Nanobody edits against a bacterial transmembrane anchor protein

An aspartate in a loop of the target, a bacterial transmembrane anchor protein, is cradled by the CDR2 loop of the starting nanobody. The target sequence may represent a single domain. All structures and binding effects described here are inferred by computation, and none has been observed experimentally.

Target sequence: MIANEAPFQTKEMMLVLQPNEGAEIKAAMREGDSFVFTWKAEGGAVNFDMHGEPPNAGDQFSSYWRDREQTAAHGNFIAPFDGAHGWYWSNKGTQPVTVIVRVSGFFEKLYRP

Starting nanobody: QVQLVESGGGLVRPGGSLRLSCAASGSTFGIRFMGWYRQAPGKQRELVARIGIKGTTEYADSVKGRFTISRDNAKNAVYLQMNSLKPEDTAVYYCNAQKGYSGDDEYWGQGTQVTVSS

Co-folded model of the target and the binder:
Amino acid sequence: MIANEAPFQTKEMMLVLQPNEGAEIKAAMREGDSFVFTWKAEGGAVNFDMHGEPPNAGDQFSSYWRDREQTAAHGNFIAPFDGAHGWYWSNKGTQPVTVIVRVSGFFEKLYRP
Amino acid sequence: QVQLVESGGGLVRPGGSLRLSCAASGSTFGIRFMGWYRQAPGKQRELVARIGIKGTTEYADSVKGRFTISRDNAKNAVYLQMNSLKPEDTAVYYCNAQKGYSGDDEYWGQGTQVTVSS
Repeated sequence: MIANEAPFQTKEMMLVLQPNEGAEIKAAMREGDSFVFTWKAEGGAVNFDMHGEPPNAGDQFSSYWRDREQTAAHGNFIAPFDGAHGWYWSNKGTQPVTVIVRVSGFFEKLYRP
Repeated sequence: QVQLVESGGGLVRPGGSLRLSCAASGSTFGIRFMGWYRQAPGKQRELVARIGIKGTTEYADSVKGRFTISRDNAKNAVYLQMNSLKPEDTAVYYCNAQKGYSGDDEYWGQGTQVTVSS
């Protein structure tokens, strides 16, 4: 049996984005760590960018998935490198939007940076 | 939601120096890149220098070795030290900030004039 070093866990986090606000949630992961995720937006649509940032790479990042005016996304993710992997959401609408993300799998922590 | 205010422009002789400053206010959380663009009359706006929140810099070829960009993350401020100025550097200089990972969150100042002449 091969076990990942990070514990299996399920975490849920919530953000409230006022009009023209954006925010991130990130998971600390090693290469090969994996999780499934779902997020949804209530109150309006959001733009999002799912991306990873390796350590010690300056301002470099890798965008995995970007879309506009969405209310949900779901998937599985395998970290291609050690680093911080997560989502940026932005609310370009006129009403507050609540984003709820749930992540289940192997990662060291889920956090707001 | 981000306001950018430039200062430090002016008239200077060829070979002189100027330091531009720009401060961001408002909803500044998540600004990843700040920088300077310039536009001379009849020309397109062009990148001069850009700096990321972790200090990664990018310069236009025409200013390398003469201009230095720096940033103070605690103050949400960016600076451009312009040395060895040439008449060709004459332009309106615009501060720019980019939040997040999408071009949708890009902000501009109103600009400050830099004039290099005898």

Positions are numbered sequentially along each chain, without an antibody numbering scheme. The aspartate is target D59, which hydrogen-bonds to the backbone of binder residues 53 to 56. In CDR3, binder Y101 rests against target E24, D49, H51, F61 and Y88 and hydrogen-bonds to E24, H51 and E53. Binder D104 and D105 form salt bridges with target R68 and K92, respectively. Each candidate is made from and compared with the current lead, initially the starting nanobody.

Candidate 1. The edit is T to H at position 56, in CDR2, where the threonine lies against target D59 and hydrogen-bonds to both its side chain and its backbone. This candidate is a poorer predicted binder and is set aside. It yields no reliable bound structure, but the bulkier imidazole probably cannot reproduce the close bonding of a small hydroxyl side chain.

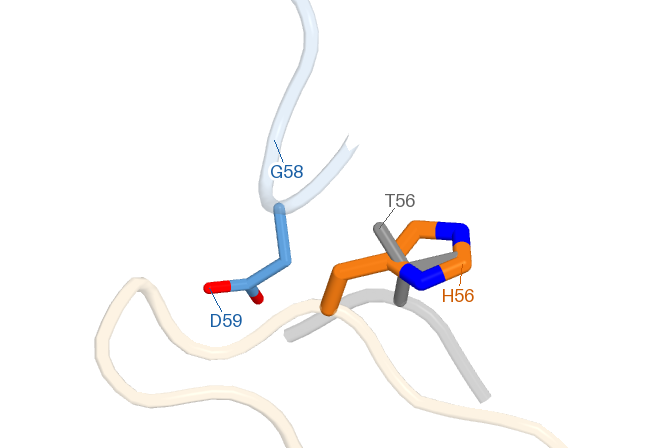
T to H at position 56 near target G58 and D59, with the old side chain in gray, the new one in orange and target residues in blue. Dashes in these pictures mark polar contacts in a single prediction; the text follows the consensus of the predictions, so the two can differ.

Candidate 2. R to Q at position 32 replaces a CDR1 arginine that forms a salt bridge with target E53. The result is expected to be a much weaker binder and is dropped. Its placement on the target is uncertain. Glutamine is shorter and neutral, so it plausibly complements this acidic patch less well.

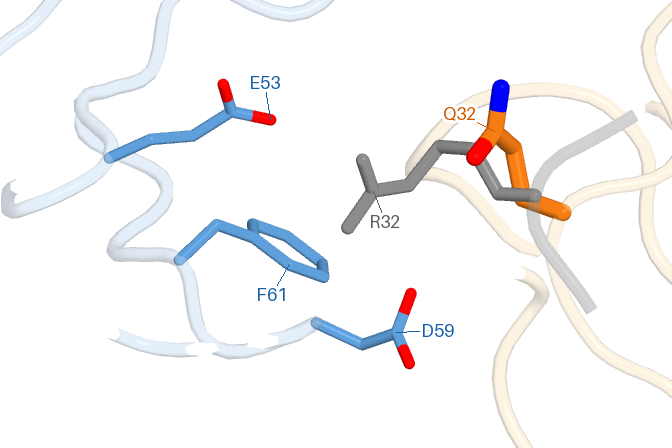
R to Q at position 32, with target E53, D59 and F61.

Candidate 3. G to S at position 52 adds a side chain to a CDR2 glycine that only grazes target D59. The edit is predicted to diminish binding sharply and is not kept. No dependable binding geometry emerges. Even a serine may crowd the turn that holds D59, or disfavor a backbone shape that glycine allows.

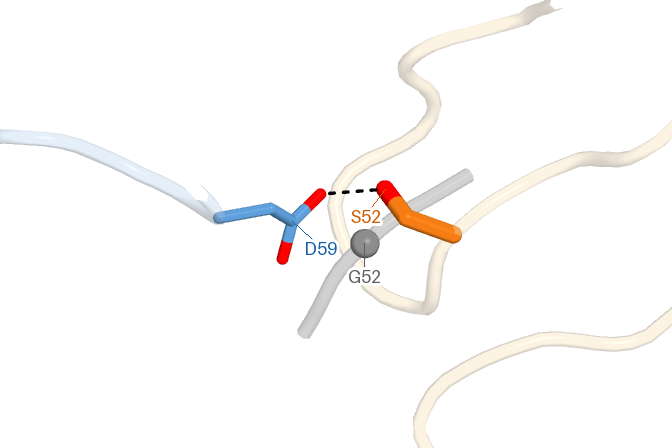
G to S at position 52, with target D59.

Candidate 4. Two edits come together, R to V at position 32 and K to Y at position 54. The arginine pairs with target E53, while the CDR2 lysine rests on target G58 and D59 and bonds to D59 through its backbone. The pair is expected to hurt greatly, so the current lead stands. The complex cannot be modelled with confidence. Removing two positive charges beside acidic residues is a likely cause, though the effects of the two edits cannot be separated.

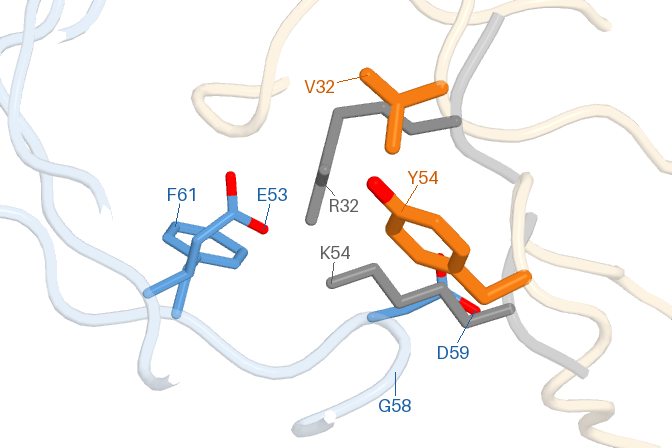
R to V at position 32 and K to Y at position 54, with target E53, G58, D59 and F61.

Candidate 5. G to K at position 55 alters a CDR2 glycine whose backbone hydrogen-bonds to target D59. Predicted binding is about unchanged, and the edit is not adopted. The lysine merely brushes D59, and the hydrogen bond is gone. A positive charge near the aspartate may offset that loss.

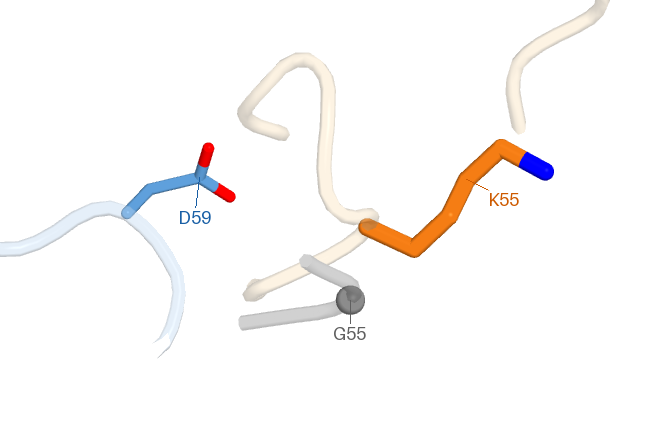
G to K at position 55, with target D59.

Candidate 6. G to T at position 100 replaces a CDR3 glycine in marginal contact with target Y88. The candidate is expected to be a weaker binder and is discarded. With no trustworthy complex to inspect, one possibility is that a branched side chain restricts the backbone and displaces the neighboring binder Y101.

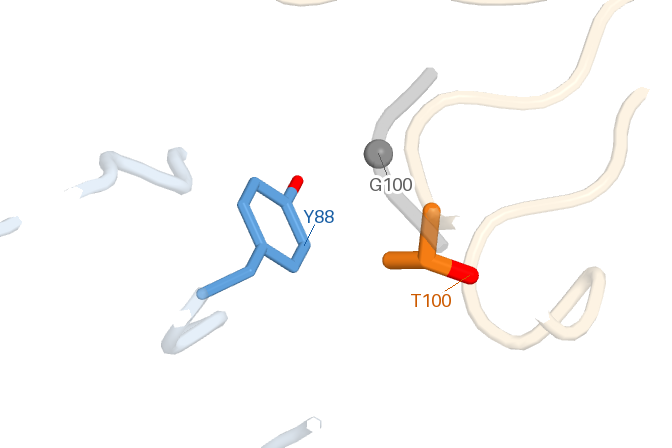
G to T at position 100, with target Y88.

Candidate 7. The edits are G to S at position 30, in CDR1, and S to D at position 102, in CDR3. Neither original residue has a steady target contact. This is a better predicted binder and becomes the current lead. Binder S30 lightly touches target G22 and Y88, D102 hydrogen-bonds to target S90, and binder D105 now lies against target K92. The added negative charge may suit a region containing target R68 and K92, but neither edit can be credited alone.

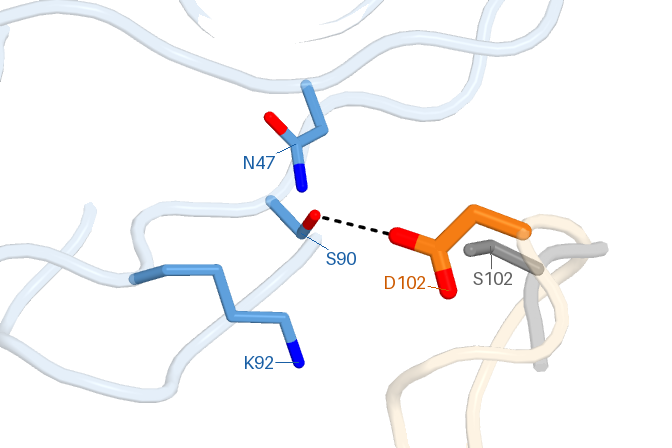
S to D at position 102, with target N47, S90 and K92.

Candidate 8. R to K at position 32 accompanies D to W at position 105. In the current lead, the arginine pairs with target E53 and bonds to the backbone of target D59, while the CDR3 aspartate forms a salt bridge with target K92. Together the edits are predicted to diminish binding, and both are dropped. Binder K32 pairs with target E24 instead, and W105 spreads over target N20, E21, G22, S90 and K92. Binder D104 gains a backbone bond to K92 but no longer rests on target R68. The broad aromatic contact apparently does not repay the lost polar interactions.

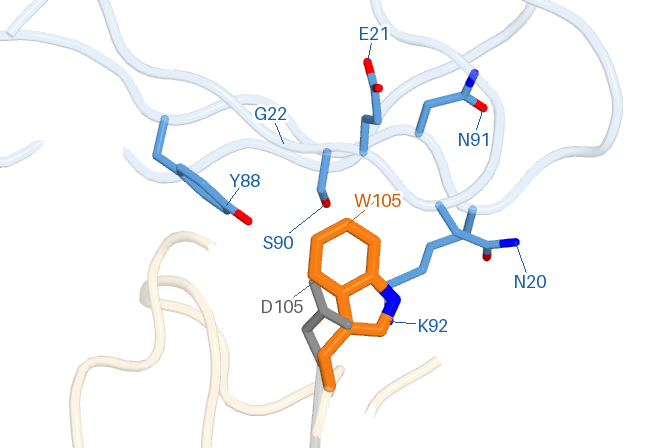
D to W at position 105, with target N20, E21, G22, Y88, S90, N91 and K92.

Candidate 9. G to S at position 103 changes a CDR3 residue with no consistent target contact. The edit is expected to help, and this candidate is the new current lead. The serine also stays clear of the target, but contacts shift elsewhere. Binder K54 takes over the salt bridge to target E53 from R32, and binder S30 bonds to the backbone of target G22. Less favorably, binder K99 approaches the like-charged target K92, and D104 and D105 lose some packing. These mixed changes do not explain the gain, which may come from a steadier loop.

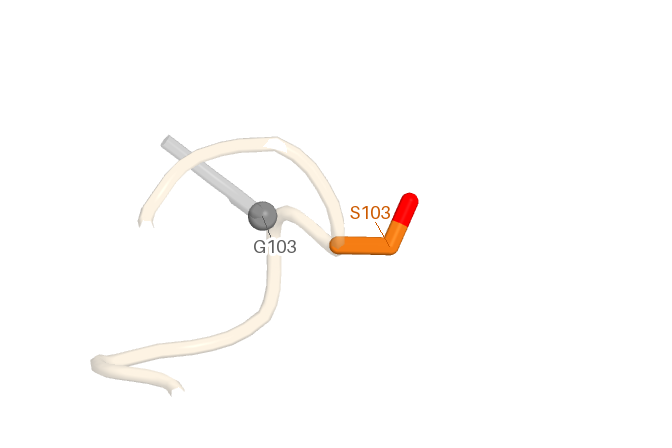
G to S at position 103, with no target residue close enough to be drawn.

Candidate 10. G to H at position 55 is combined with G to N at position 100. The first glycine bonds to target D59 through its backbone, and the second skims target Y88. The combination is a far poorer predicted binder and is abandoned. No convincing bound arrangement is found. Since position 55 tolerates lysine and position 100 fares poorly with threonine, the asparagine is the more suspect edit, although histidine could also contribute.

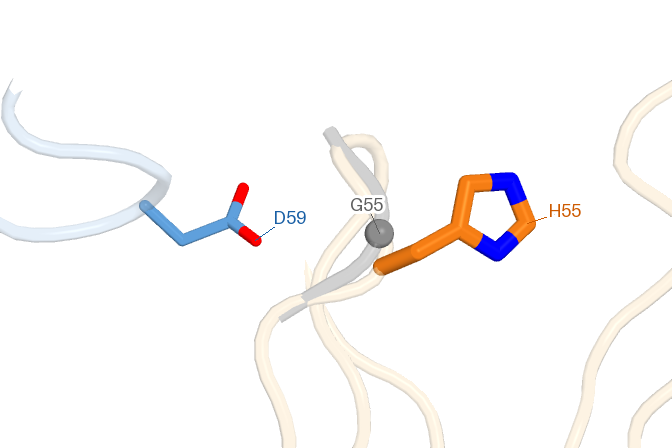
G to H at position 55, with target D59.

Candidate 11. F to S at position 29 removes a CDR1 aromatic ring that rests on target E21. The edit is predicted to boost binding and is carried into the current lead. Binder S29 makes only a faint contact with target G22, and S30 loses its bond to the G22 backbone. The contacts offer no clear reason, though a small polar residue may suit the neighborhood of a glutamate better than a hydrophobic ring.

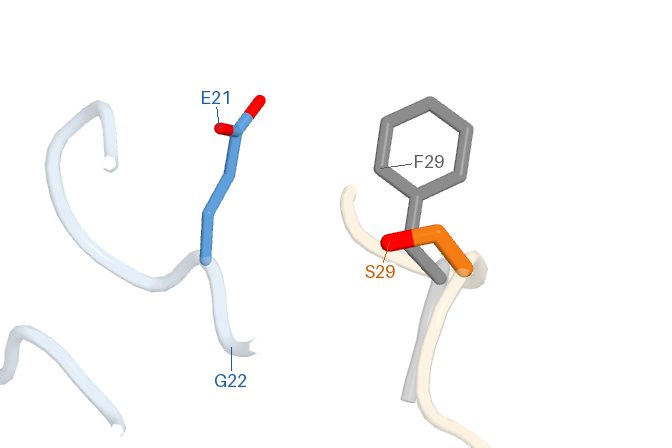
F to S at position 29, with target E21 and G22.

Candidate 12. K to L at position 99 replaces a CDR3 lysine that hydrogen-bonds to the backbone of target N20 and sits near the positive target K92. The change is expected to hurt and is not retained. Leucine scarcely reaches target Y88, and binder Q1, in the framework, loses its hold on N20, although S30 regains its bond to target G22. The polar links to N20 seem to be worth more than relief from charge repulsion.

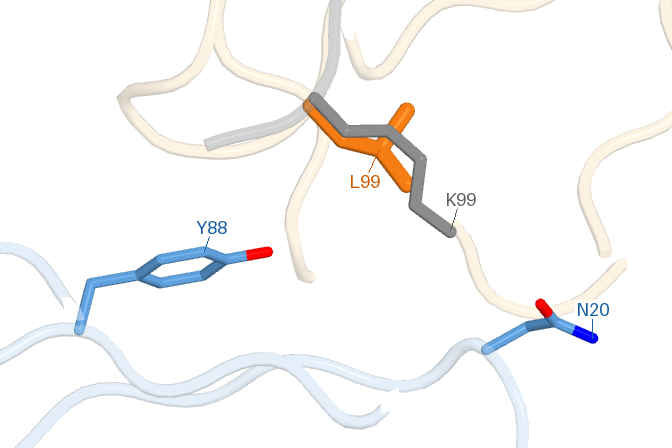
K to L at position 99, with target N20 and Y88.

Candidate 13. D to S at position 105 edits the aspartate that pairs with target K92. This candidate is expected to be a weaker binder, and the aspartate stays. Serine still hydrogen-bonds to K92, and binder K99 is no longer close to that lysine. As with tryptophan in candidate 8, a neutral contact appears to be an inadequate substitute for the salt bridge.

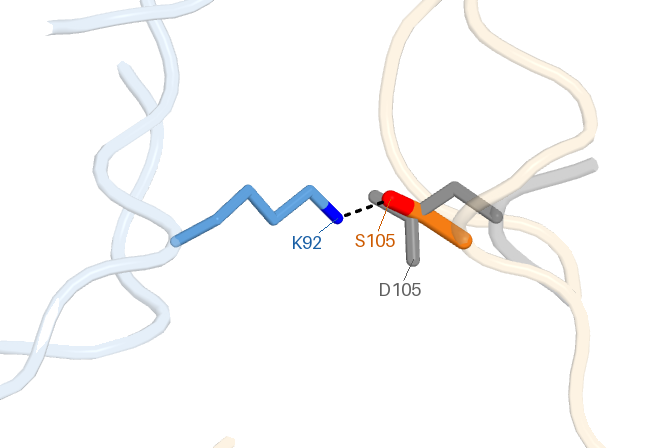
D to S at position 105, with target K92.

Candidate 14. I to K at position 53 concerns a CDR2 residue whose backbone bonds to target D59. Predicted binding stays much the same, as does the current lead. Lysine preserves the bond, and binder K99 is again clear of target K92. The tolerance probably arises because the contact depends on the main chain.

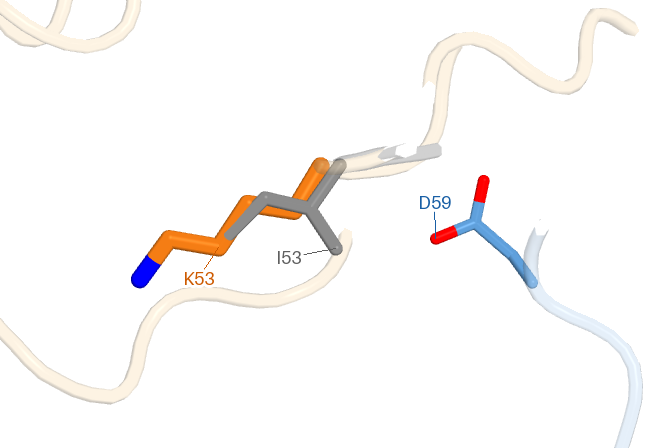
I to K at position 53, with target D59.

Candidate 15. Y to W at position 107 enlarges a CDR3 residue that just reaches target K92. The edit is predicted to diminish binding greatly and is rejected. Tryptophan finds no stable target contact. Binder D105 gains a hydrogen bond to target Y88, but S30 loses its own, and Q1 detaches from target N20. The larger ring may disturb the base of CDR3 and the adjacent N-terminus.

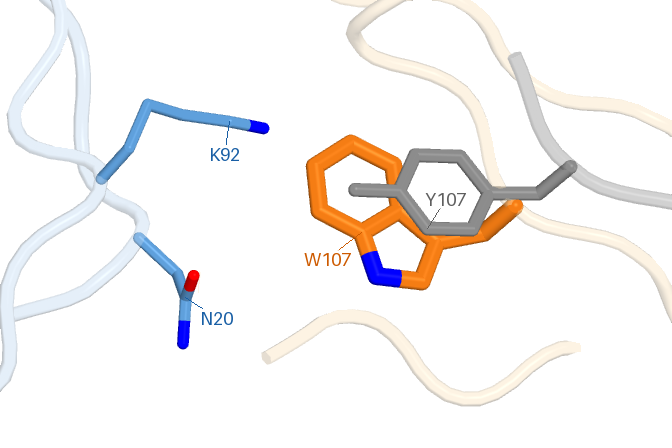
Y to W at position 107, with target N20 and K92.

Candidate 16. F to Q at position 33 replaces a CDR1 ring lying against target D59. No clear change in binding is predicted, and the edit is left out. Glutamine makes no lasting target contact, while binder R32 trades its bond to the D59 backbone for a salt bridge with target E53. Either the ring contributes little or this exchange compensates for it.

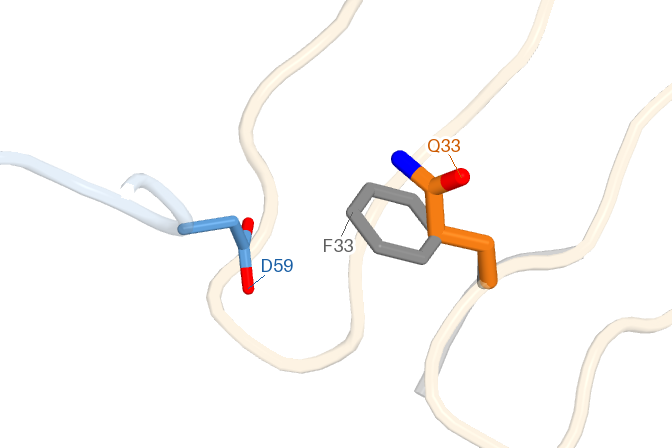
F to Q at position 33, with target D59.

The best design overall is candidate 11, which carries F to S at position 29, G to S at positions 30 and 103, and S to D at position 102. It is a far better predicted binder than the starting nanobody, with moderate confidence in the modelled interface.

Final nanobody: QVQLVESGGGLVRPGGSLRLSCAASGSTSSIRFMGWYRQAPGKQRELVARIGIKGTTEYADSVKGRFTISRDNAKNAVYLQMNSLKPEDTAVYYCNAQKGYDSDDEYWGQGTQVTVSS

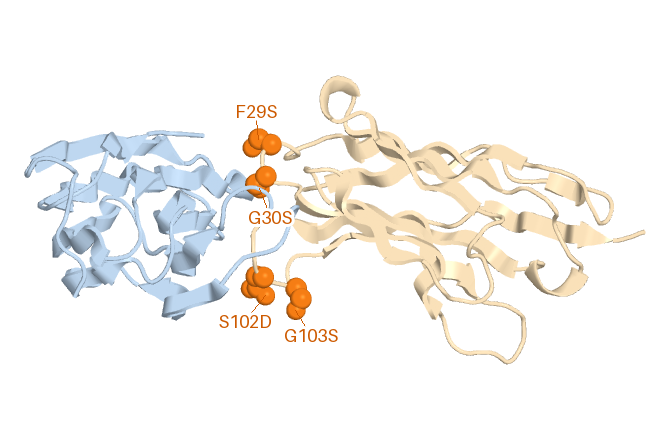
The final complex, with the target in pale blue, the binder in pale orange and side chains that differ from the start as orange spheres.

The predictions favor a binder that grips target D59 with the CDR2 backbone, supported by G52 and the small hydroxyl side chain of T56, and that keeps positive residues nearby, particularly R32. Binder Y101 makes the broadest contact, around target H51, F61 and Y88, although its importance is not tested by any edit. Acidic side chains suit the basic part of the site: in the final model, binder D102 and D104 pair with target R68, and D105 with target K92. Binder Q1 and K99 supply hydrogen bonds to target N20, and S30 supplies one to target Y88. Serine is also favored at positions 29 and 103, while positions 33, 53 and 55 each tolerate a polar replacement. The predictions argue against adding side chains at positions 52 and 100, adding bulk at 56 and 107, or removing the charges at 32, 99 and 105.